# Fitting a helical minibinder to an ABM domain-containing protein

A surface rich in alanine, glycine and proline poses a chemical problem: its small side chains offer little to grip, and its backbone lies close to solvent. The site on this target, an ABM domain-containing protein from Sphingomonadales, combines such a surface with glutamines and charged residues. A binder must cover the nonpolar parts while leaving the polar groups access to water or another partner.

Target sequence: MAKIVISAQIDLDPAQREEALKKGKVHIDAALAQPGCIAYDWSADGNDPARVNVFEEWESEEALAAHFAGQAYAGMRDHIGTFGLTNAVSRKYRVDAEGPVYNAEGVATEAFD

Starting binder, 63 residues: SKYTPQELIEQLQRFLEGFDEELRELREDGLGMDPEERRAAIEQTEADRQRAVELIEKFEAQQ

Modelled complex:
Amino acid sequence: MAKIVISAQIDLDPAQREEALKKGKVHIDAALAQPGCIAYDWSADGNDPARVNVFEEWESEEALAAHFAGQAYAGMRDHIGTFGLTNAVSRKYRVDAEGPVYNAEGVATEAFD
Amino acid sequence: SKYTPQELIEQLQRFLEGFDEELRELREDGLGMDPEERRAAIEQTEADRQRAVELIEKFEAQQ
């Protein structure tokens, strides 16, 4: 089964972003506990005070589908919607290859070996 | 893989239990809510519950 990676950008009221993330931790922890969740990272952007960057990694489409059907997803969606949400853009990627950025010599490479 | 298909189905079944509890709370204990907010929350939770039901059926059919 192919892994799924998600990259998303969310804009919230800048005055409320810190509280939104702090109170969202219960939903983040719930998502991380779901079968097949590899990563579920919600981070304040260092440059744009409104922006939250989201990175997710799931072992399969089935694991991601189960996430979308659960309370962690539904709860975070409803939670974030109360903090001045003005924009939400997301993309998902089906992974056909993965590998380290640095090879055995410690040199960055774009090649997948 | 770190999980089995049956583990996903069992997780979804627990999600249904959670949604059923949320619906009971909204229907029985929502007296302090604005009526429009309560109605919208019930509708959203019913939709969320239905999504889990359909996914259980899909995964069970794939086994």

All structures and binding effects described here are computed, and none has been tested by experiment.

In the starting model, the binder's N-terminal loop lies against target P35, G36, E59 and S60. Its first helix runs from target P35 past A66 to G70 and Q71, while its second reaches from target R77 back to E62. Each variant is compared with the reference, the best design so far, beginning with this one.

## E7D

Shortening binder E7 to aspartate leaves predicted affinity about the same. Neither acid makes a steady target contact from this position in the first helix. Binder K2 loses its packing and backbone hydrogen bond with target E59, apparently at little cost. The reference is unchanged.

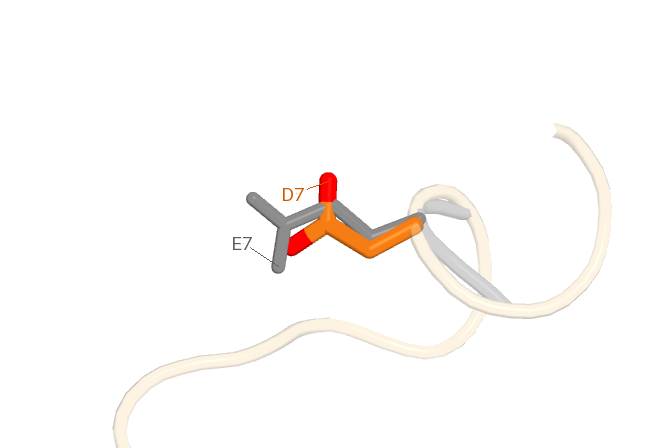
Binder E7D is shown with the old side chain gray and the new one orange; target residues, blue in close-ups, are too distant to appear here. Each close-up shows one of several predicted models, with close polar atoms joined by dashes; the discussion ignores those that don't recur across predictions.

## L8T and F15I

Combining L8T with F15I gives a far poorer predicted binder. In the reference, binder L8 rests against target P35, E62 and A63, while F15 covers Q34, A69, G70 and Q71 and hydrogen-bonds to Q71 through its own backbone. Both replacements branch at the beta carbon, which may compromise reach and helix stability. The variant cannot be placed reliably on the target, and neither mutation can be blamed alone.

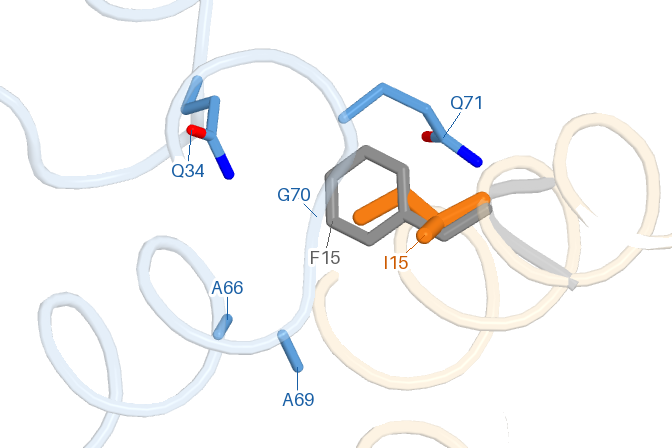
F15I is overlaid on the reference pose beside target Q34, A66, A69, G70 and Q71.

## F19I and A52F

With F19I and A52F together, predicted affinity decreases sharply. Binder F19 originally lies against target G70 and Q71, and A52 only grazes target A69. The pair may remove useful aromatic surface from the first helix while crowding the second, although there is no dependable model of the new complex to confirm this.

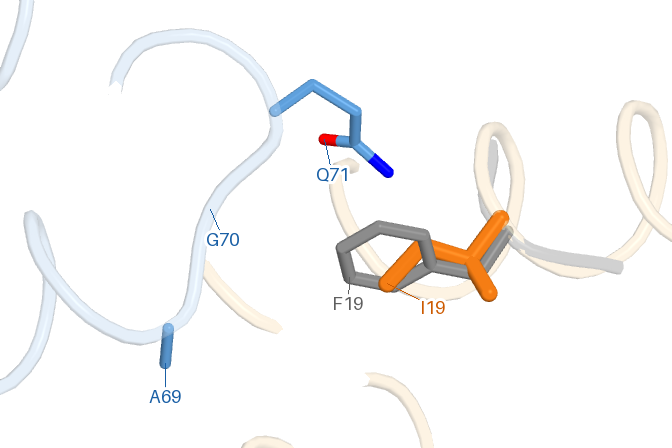
F19I is superimposed on the reference pose near target A69, G70 and Q71.

## F15Y

The single mutation F15Y ranks lower than the reference. Tyrosine adds just a hydroxyl to the ring that sits against target Q34 and A69 through Q71. That group may lack room or a hydrogen-bonding partner at the ring's far end, but its placement is uncertain.

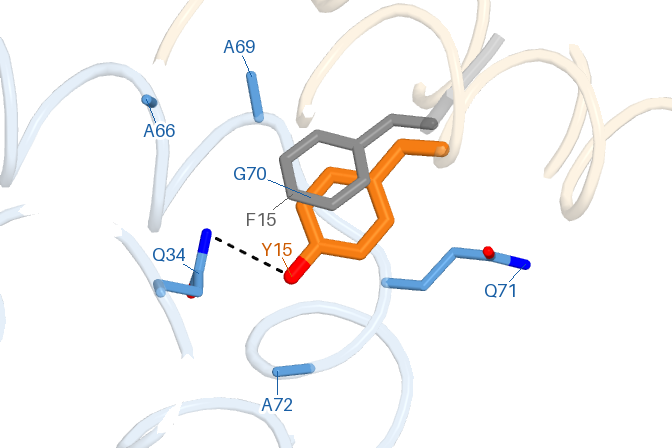
F15Y appears among target Q34, A66 and A69 through A72.

## D48A

D48A makes the design less likely to bind, by the model. In the reference, D48 in the binder's second helix forms a salt bridge with target R77, despite the nearby negative charge of target D78. Alanine can provide neither attraction nor repulsion. Although the new contacts are unresolved, the result suggests that the attraction matters more.

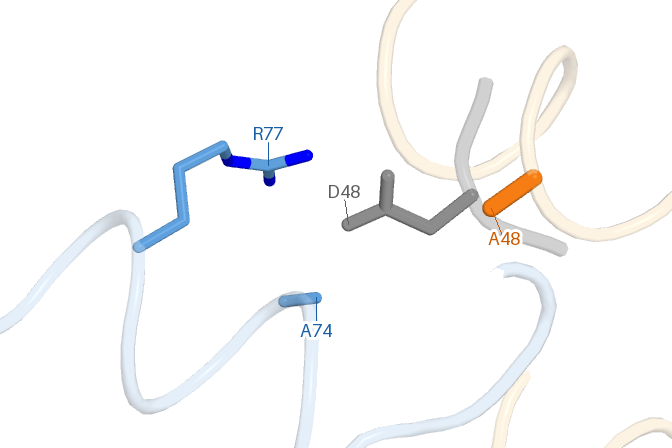
D48A is shown with target A74 and R77.

## Y3W

Predicted affinity decreases with Y3W. From the binder's N-terminal loop, Y3 nestles against target P35, G36, E59 and A63 and hydrogen-bonds to S60. Tryptophan remains aromatic but is bulkier and has no hydroxyl, so it plausibly cannot reproduce this arrangement. The model leaves its binding geometry unsettled.

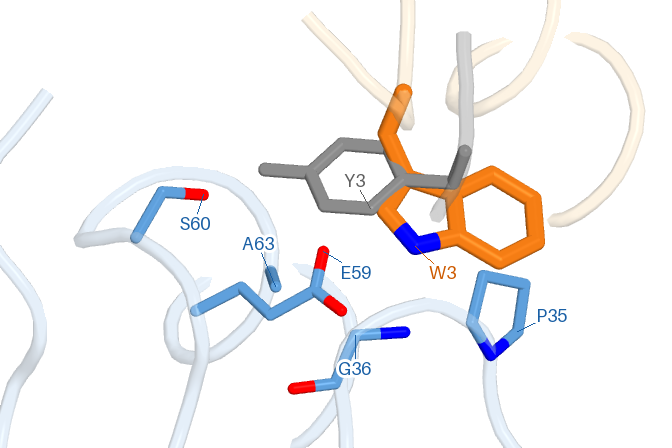
Y3W is shown beside target P35, G36, E59, S60 and A63.

## D48K

The charge reversal D48K ranks far lower. It replaces the acidic partner of target R77 with a positive side chain, and no reliable bound arrangement emerges. Lysine could in principle pair with target D78, but the loss, larger than with alanine, is consistent with repulsion from R77 adding to the cost of a broken salt bridge.

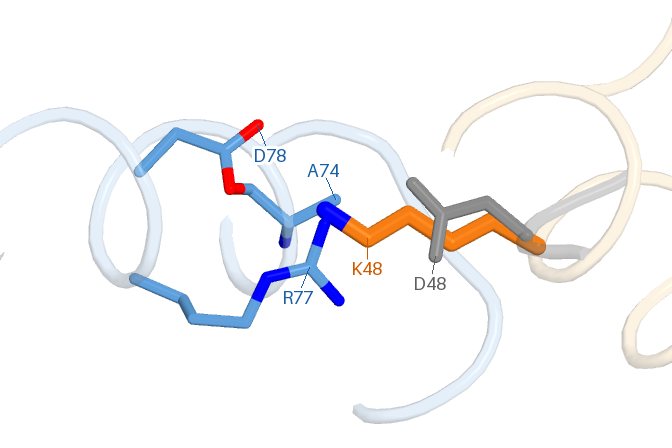
D48K is laid onto the reference pose next to target A74, R77 and D78.

## R51G and L55Y

The variant carrying R51G and L55Y is much less likely to bind, by the model. In the reference, binder R51 leans on target F68 and A69, and L55 covers A65 and A66. Glycine removes a side chain and tends to loosen a helix, while tyrosine may be too large for the space over the alanines. With the new pose uncertain, either or both could be responsible.

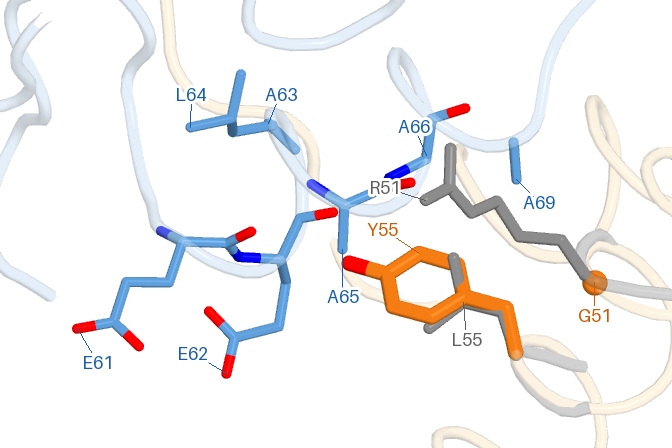
R51G and L55Y are overlaid on the reference pose along target E61 through A66 and A69.

## Y3M and F15Y

Pairing Y3M with F15Y greatly decreases predicted affinity. Methionine lacks the ring and hydroxyl that binder Y3 presents to the target around P35 and S60. Because F15Y alone costs less, Y3M probably adds to the damage, though the variant's contacts cannot be assigned.

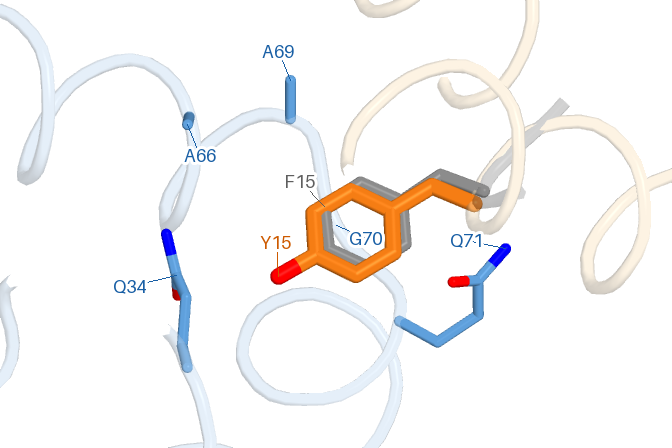
The F15Y mutation of this pair is shown with target Q34, A66, A69, G70 and Q71.

## L12V and D48F

L12V with D48F yields a poorer predicted binder. Binder L12 touches target A66 in the reference, and the shorter valine may not reach it. Phenylalanine at binder position 48 cannot form the salt bridge to target R77. These effects are not separated, and the modeled complex is too uncertain to choose between them.

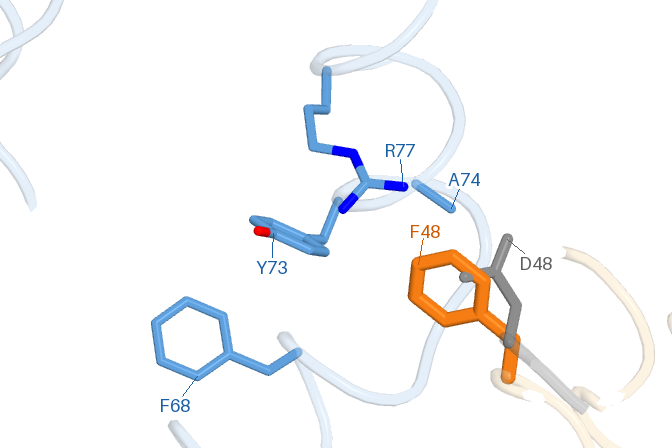
D48F appears near target F68, Y73, A74 and R77.

## R51W

On its own, R51W ranks far below the reference. Binder R51 contacts target F68 and A69 by packing, a reminder that arginine offers a long, flexible chain as well as a charge. A rigid indole may fit that space badly, although no trustworthy pose is available to show a clash.

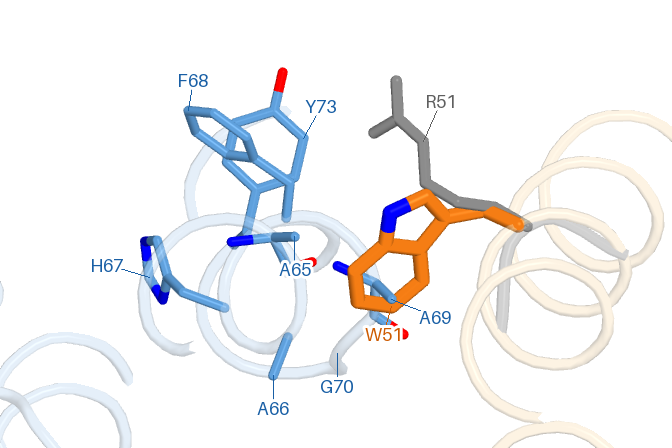
R51W is superimposed on the reference pose beside target A65 through G70 and Y73.

## Y3Q

Y3Q decreases predicted affinity. Glutamine could in principle hydrogen-bond to target S60, but it has no ring to lay against P35 and G36, and its actual contacts remain undetermined. Together with Y3W, this suggests that the site favors tyrosine's particular combination of shape and polarity. The starting design is still the reference.

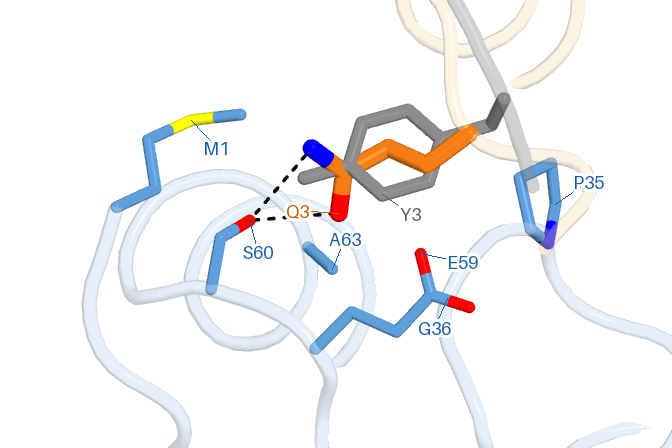
Y3Q is shown among target M1, P35, G36, E59, S60 and A63.

## G18N

G18N increases predicted affinity. Binder G18 scarcely reaches target Q71, whereas asparagine lies against it and forms a hydrogen bond. Amides can both donate and accept hydrogen bonds, making asparagine a reasonable partner for glutamine, and the added contact may explain the gain in this sequence. The G18N variant becomes the reference.

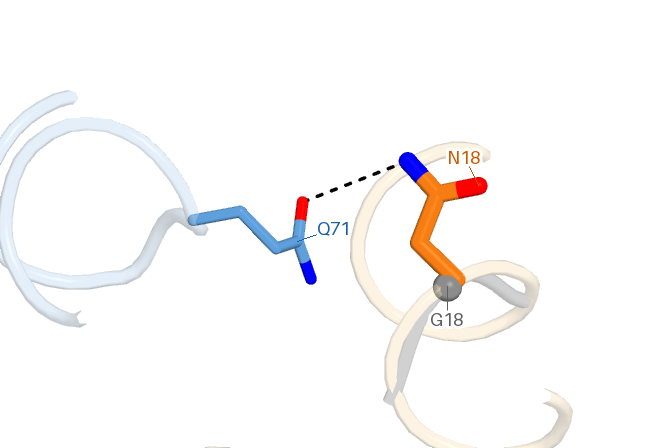
G18N is shown next to target Q71.

## F15D

Adding F15D produces a far better predicted binder. In the reference, binder F15 rests on target G70 and Q71 and uses its own backbone to hydrogen-bond to Q71. Aspartate keeps the packing, but now hydrogen-bonds to the backbone of Q71.

Target Q71 lies where a loop enters a helix. Backbone NH groups at such positions often lack partners, and a short carboxylate is well suited to capping them, which is a plausible source of the gain. Contacts also appear elsewhere: binder E7 meets target P35, L12 meets A69, and F19 meets A74. Removing the bulky ring may let the first helix settle closer. The new reference carries F15D and G18N.

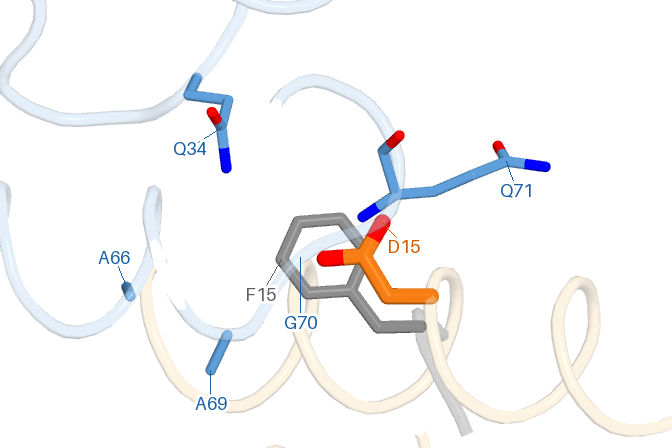
F15D appears with target Q34, A66, A69, G70 and Q71.

## E7D and N18G

E7D combined with the reversion N18G ranks higher than the reference. Binder D7 touches target P35, as E7 does. Restoring G18 gives up the hydrogen bond and most of that position's contact with target Q71, and binder Y3 loses contact with target A63.

These contacts do not explain the improvement, and neither mutation can take the credit alone. Their earlier tests at positions 7 and 18 have F15 present, so the preferences there may depend on the surrounding sequence. Both mutations are carried forward, leaving a reference with D7, D15 and G18.

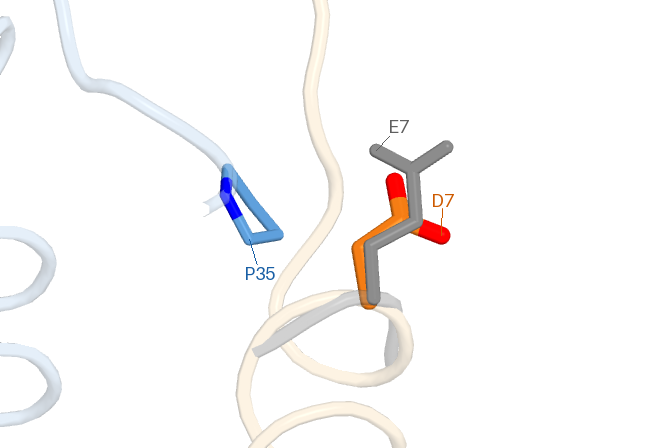
E7D is shown beside target P35.

## D15T

With D15T, predicted affinity decreases steeply. Threonine still touches target G70 but loses the packing against Q71 and the hydrogen bond to its backbone. Binder L12 and L55 also part from target A69, and F19 from G70, although Y3 regains target A63. A small polar residue therefore seems insufficient: the charge and geometry of aspartate probably help seat the wider interface. The reference keeps D15.

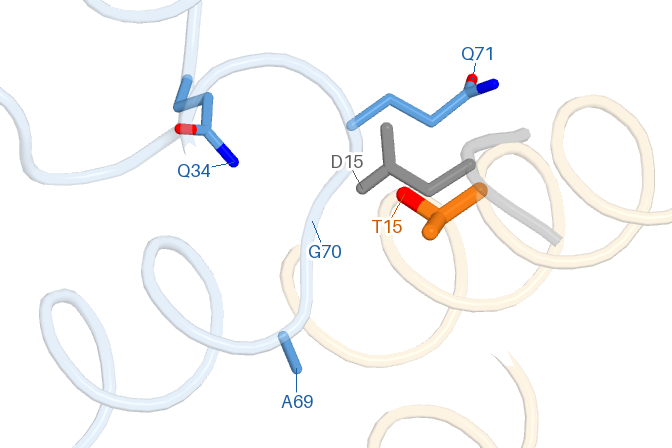
D15T is shown with target Q34, A69, G70 and Q71.

## E43A and Q62E

The variant with binder mutations E43A and Q62E ranks about level with the reference. Both positions lie in the second helix and have no persistent target contact before or after mutation, which probably explains why their charges matter little. Neither mutation is retained.

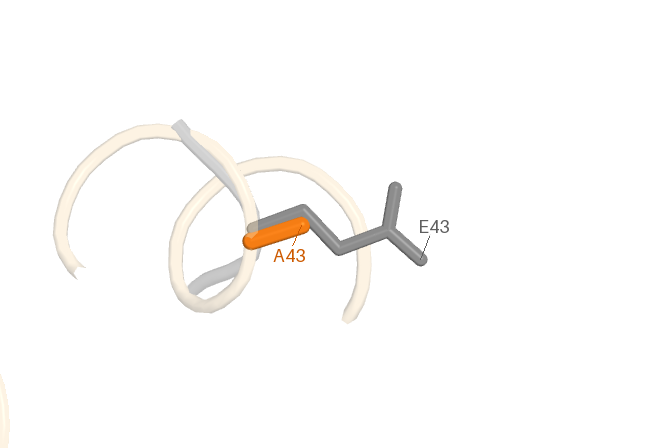
E43A is shown with no target residue near enough to be drawn.

## The resulting design

The best design overall comes from the E7D and N18G variant. Because position 18 returns to glycine, it differs from the start only by E7D and F15D. It is a far better predicted binder than the starting design, and its interface is modeled with confidence.

Final sequence: SKYTPQDLIEQLQRDLEGFDEELRELREDGLGMDPEERRAAIEQTEADRQRAVELIEKFEAQQ

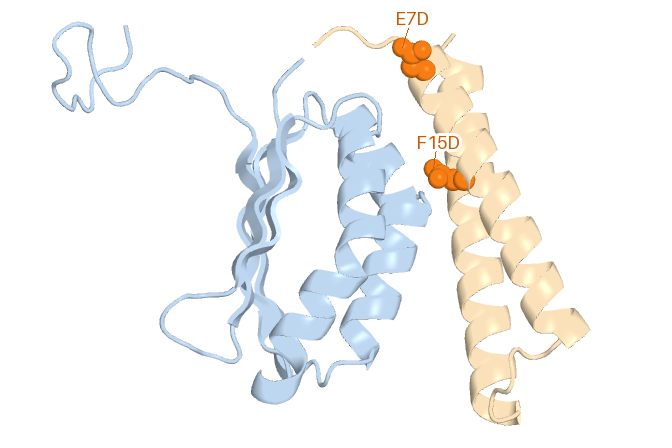
The final complex shows the target in pale blue and the binder in pale orange, with the side chains changed by E7D and F15D as orange spheres.

## What this target wants from a binder

The predictions favor a well-placed acid on each binder helix. Aspartate at position 15 engages the backbone of target Q71 and ranks far above phenylalanine or threonine. Aspartate at position 48 pairs with target R77; alanine there lowers predicted affinity, and lysine lowers it much more.

Around these polar contacts, the models favor close packing over the target's small residues. Binder Y3 supplies a ring near target P35 and G36 and a hydrogen bond to S60. Binder L8, L12 and L55 cover the patch formed by target A63, A65, A66 and A69, while binder F19 lies over G70, Q71 and A74. The case for keeping these leucines and F19 is less direct, since they are changed only in paired mutations. At binder position 51, flexible arginine suits target F68 and A69 far better than tryptophan does.

The predictions argue against enlarging the side chains at binder positions 3, 15 and 51, giving up the ring of Y3, or placing a positive charge opposite target R77. Binder positions 43 and 62 appear tolerant, and positions 7 and 18 are best judged in the context of the whole sequence. Above all, the models favor a short acidic side chain that can reach the target's backbone at Q71.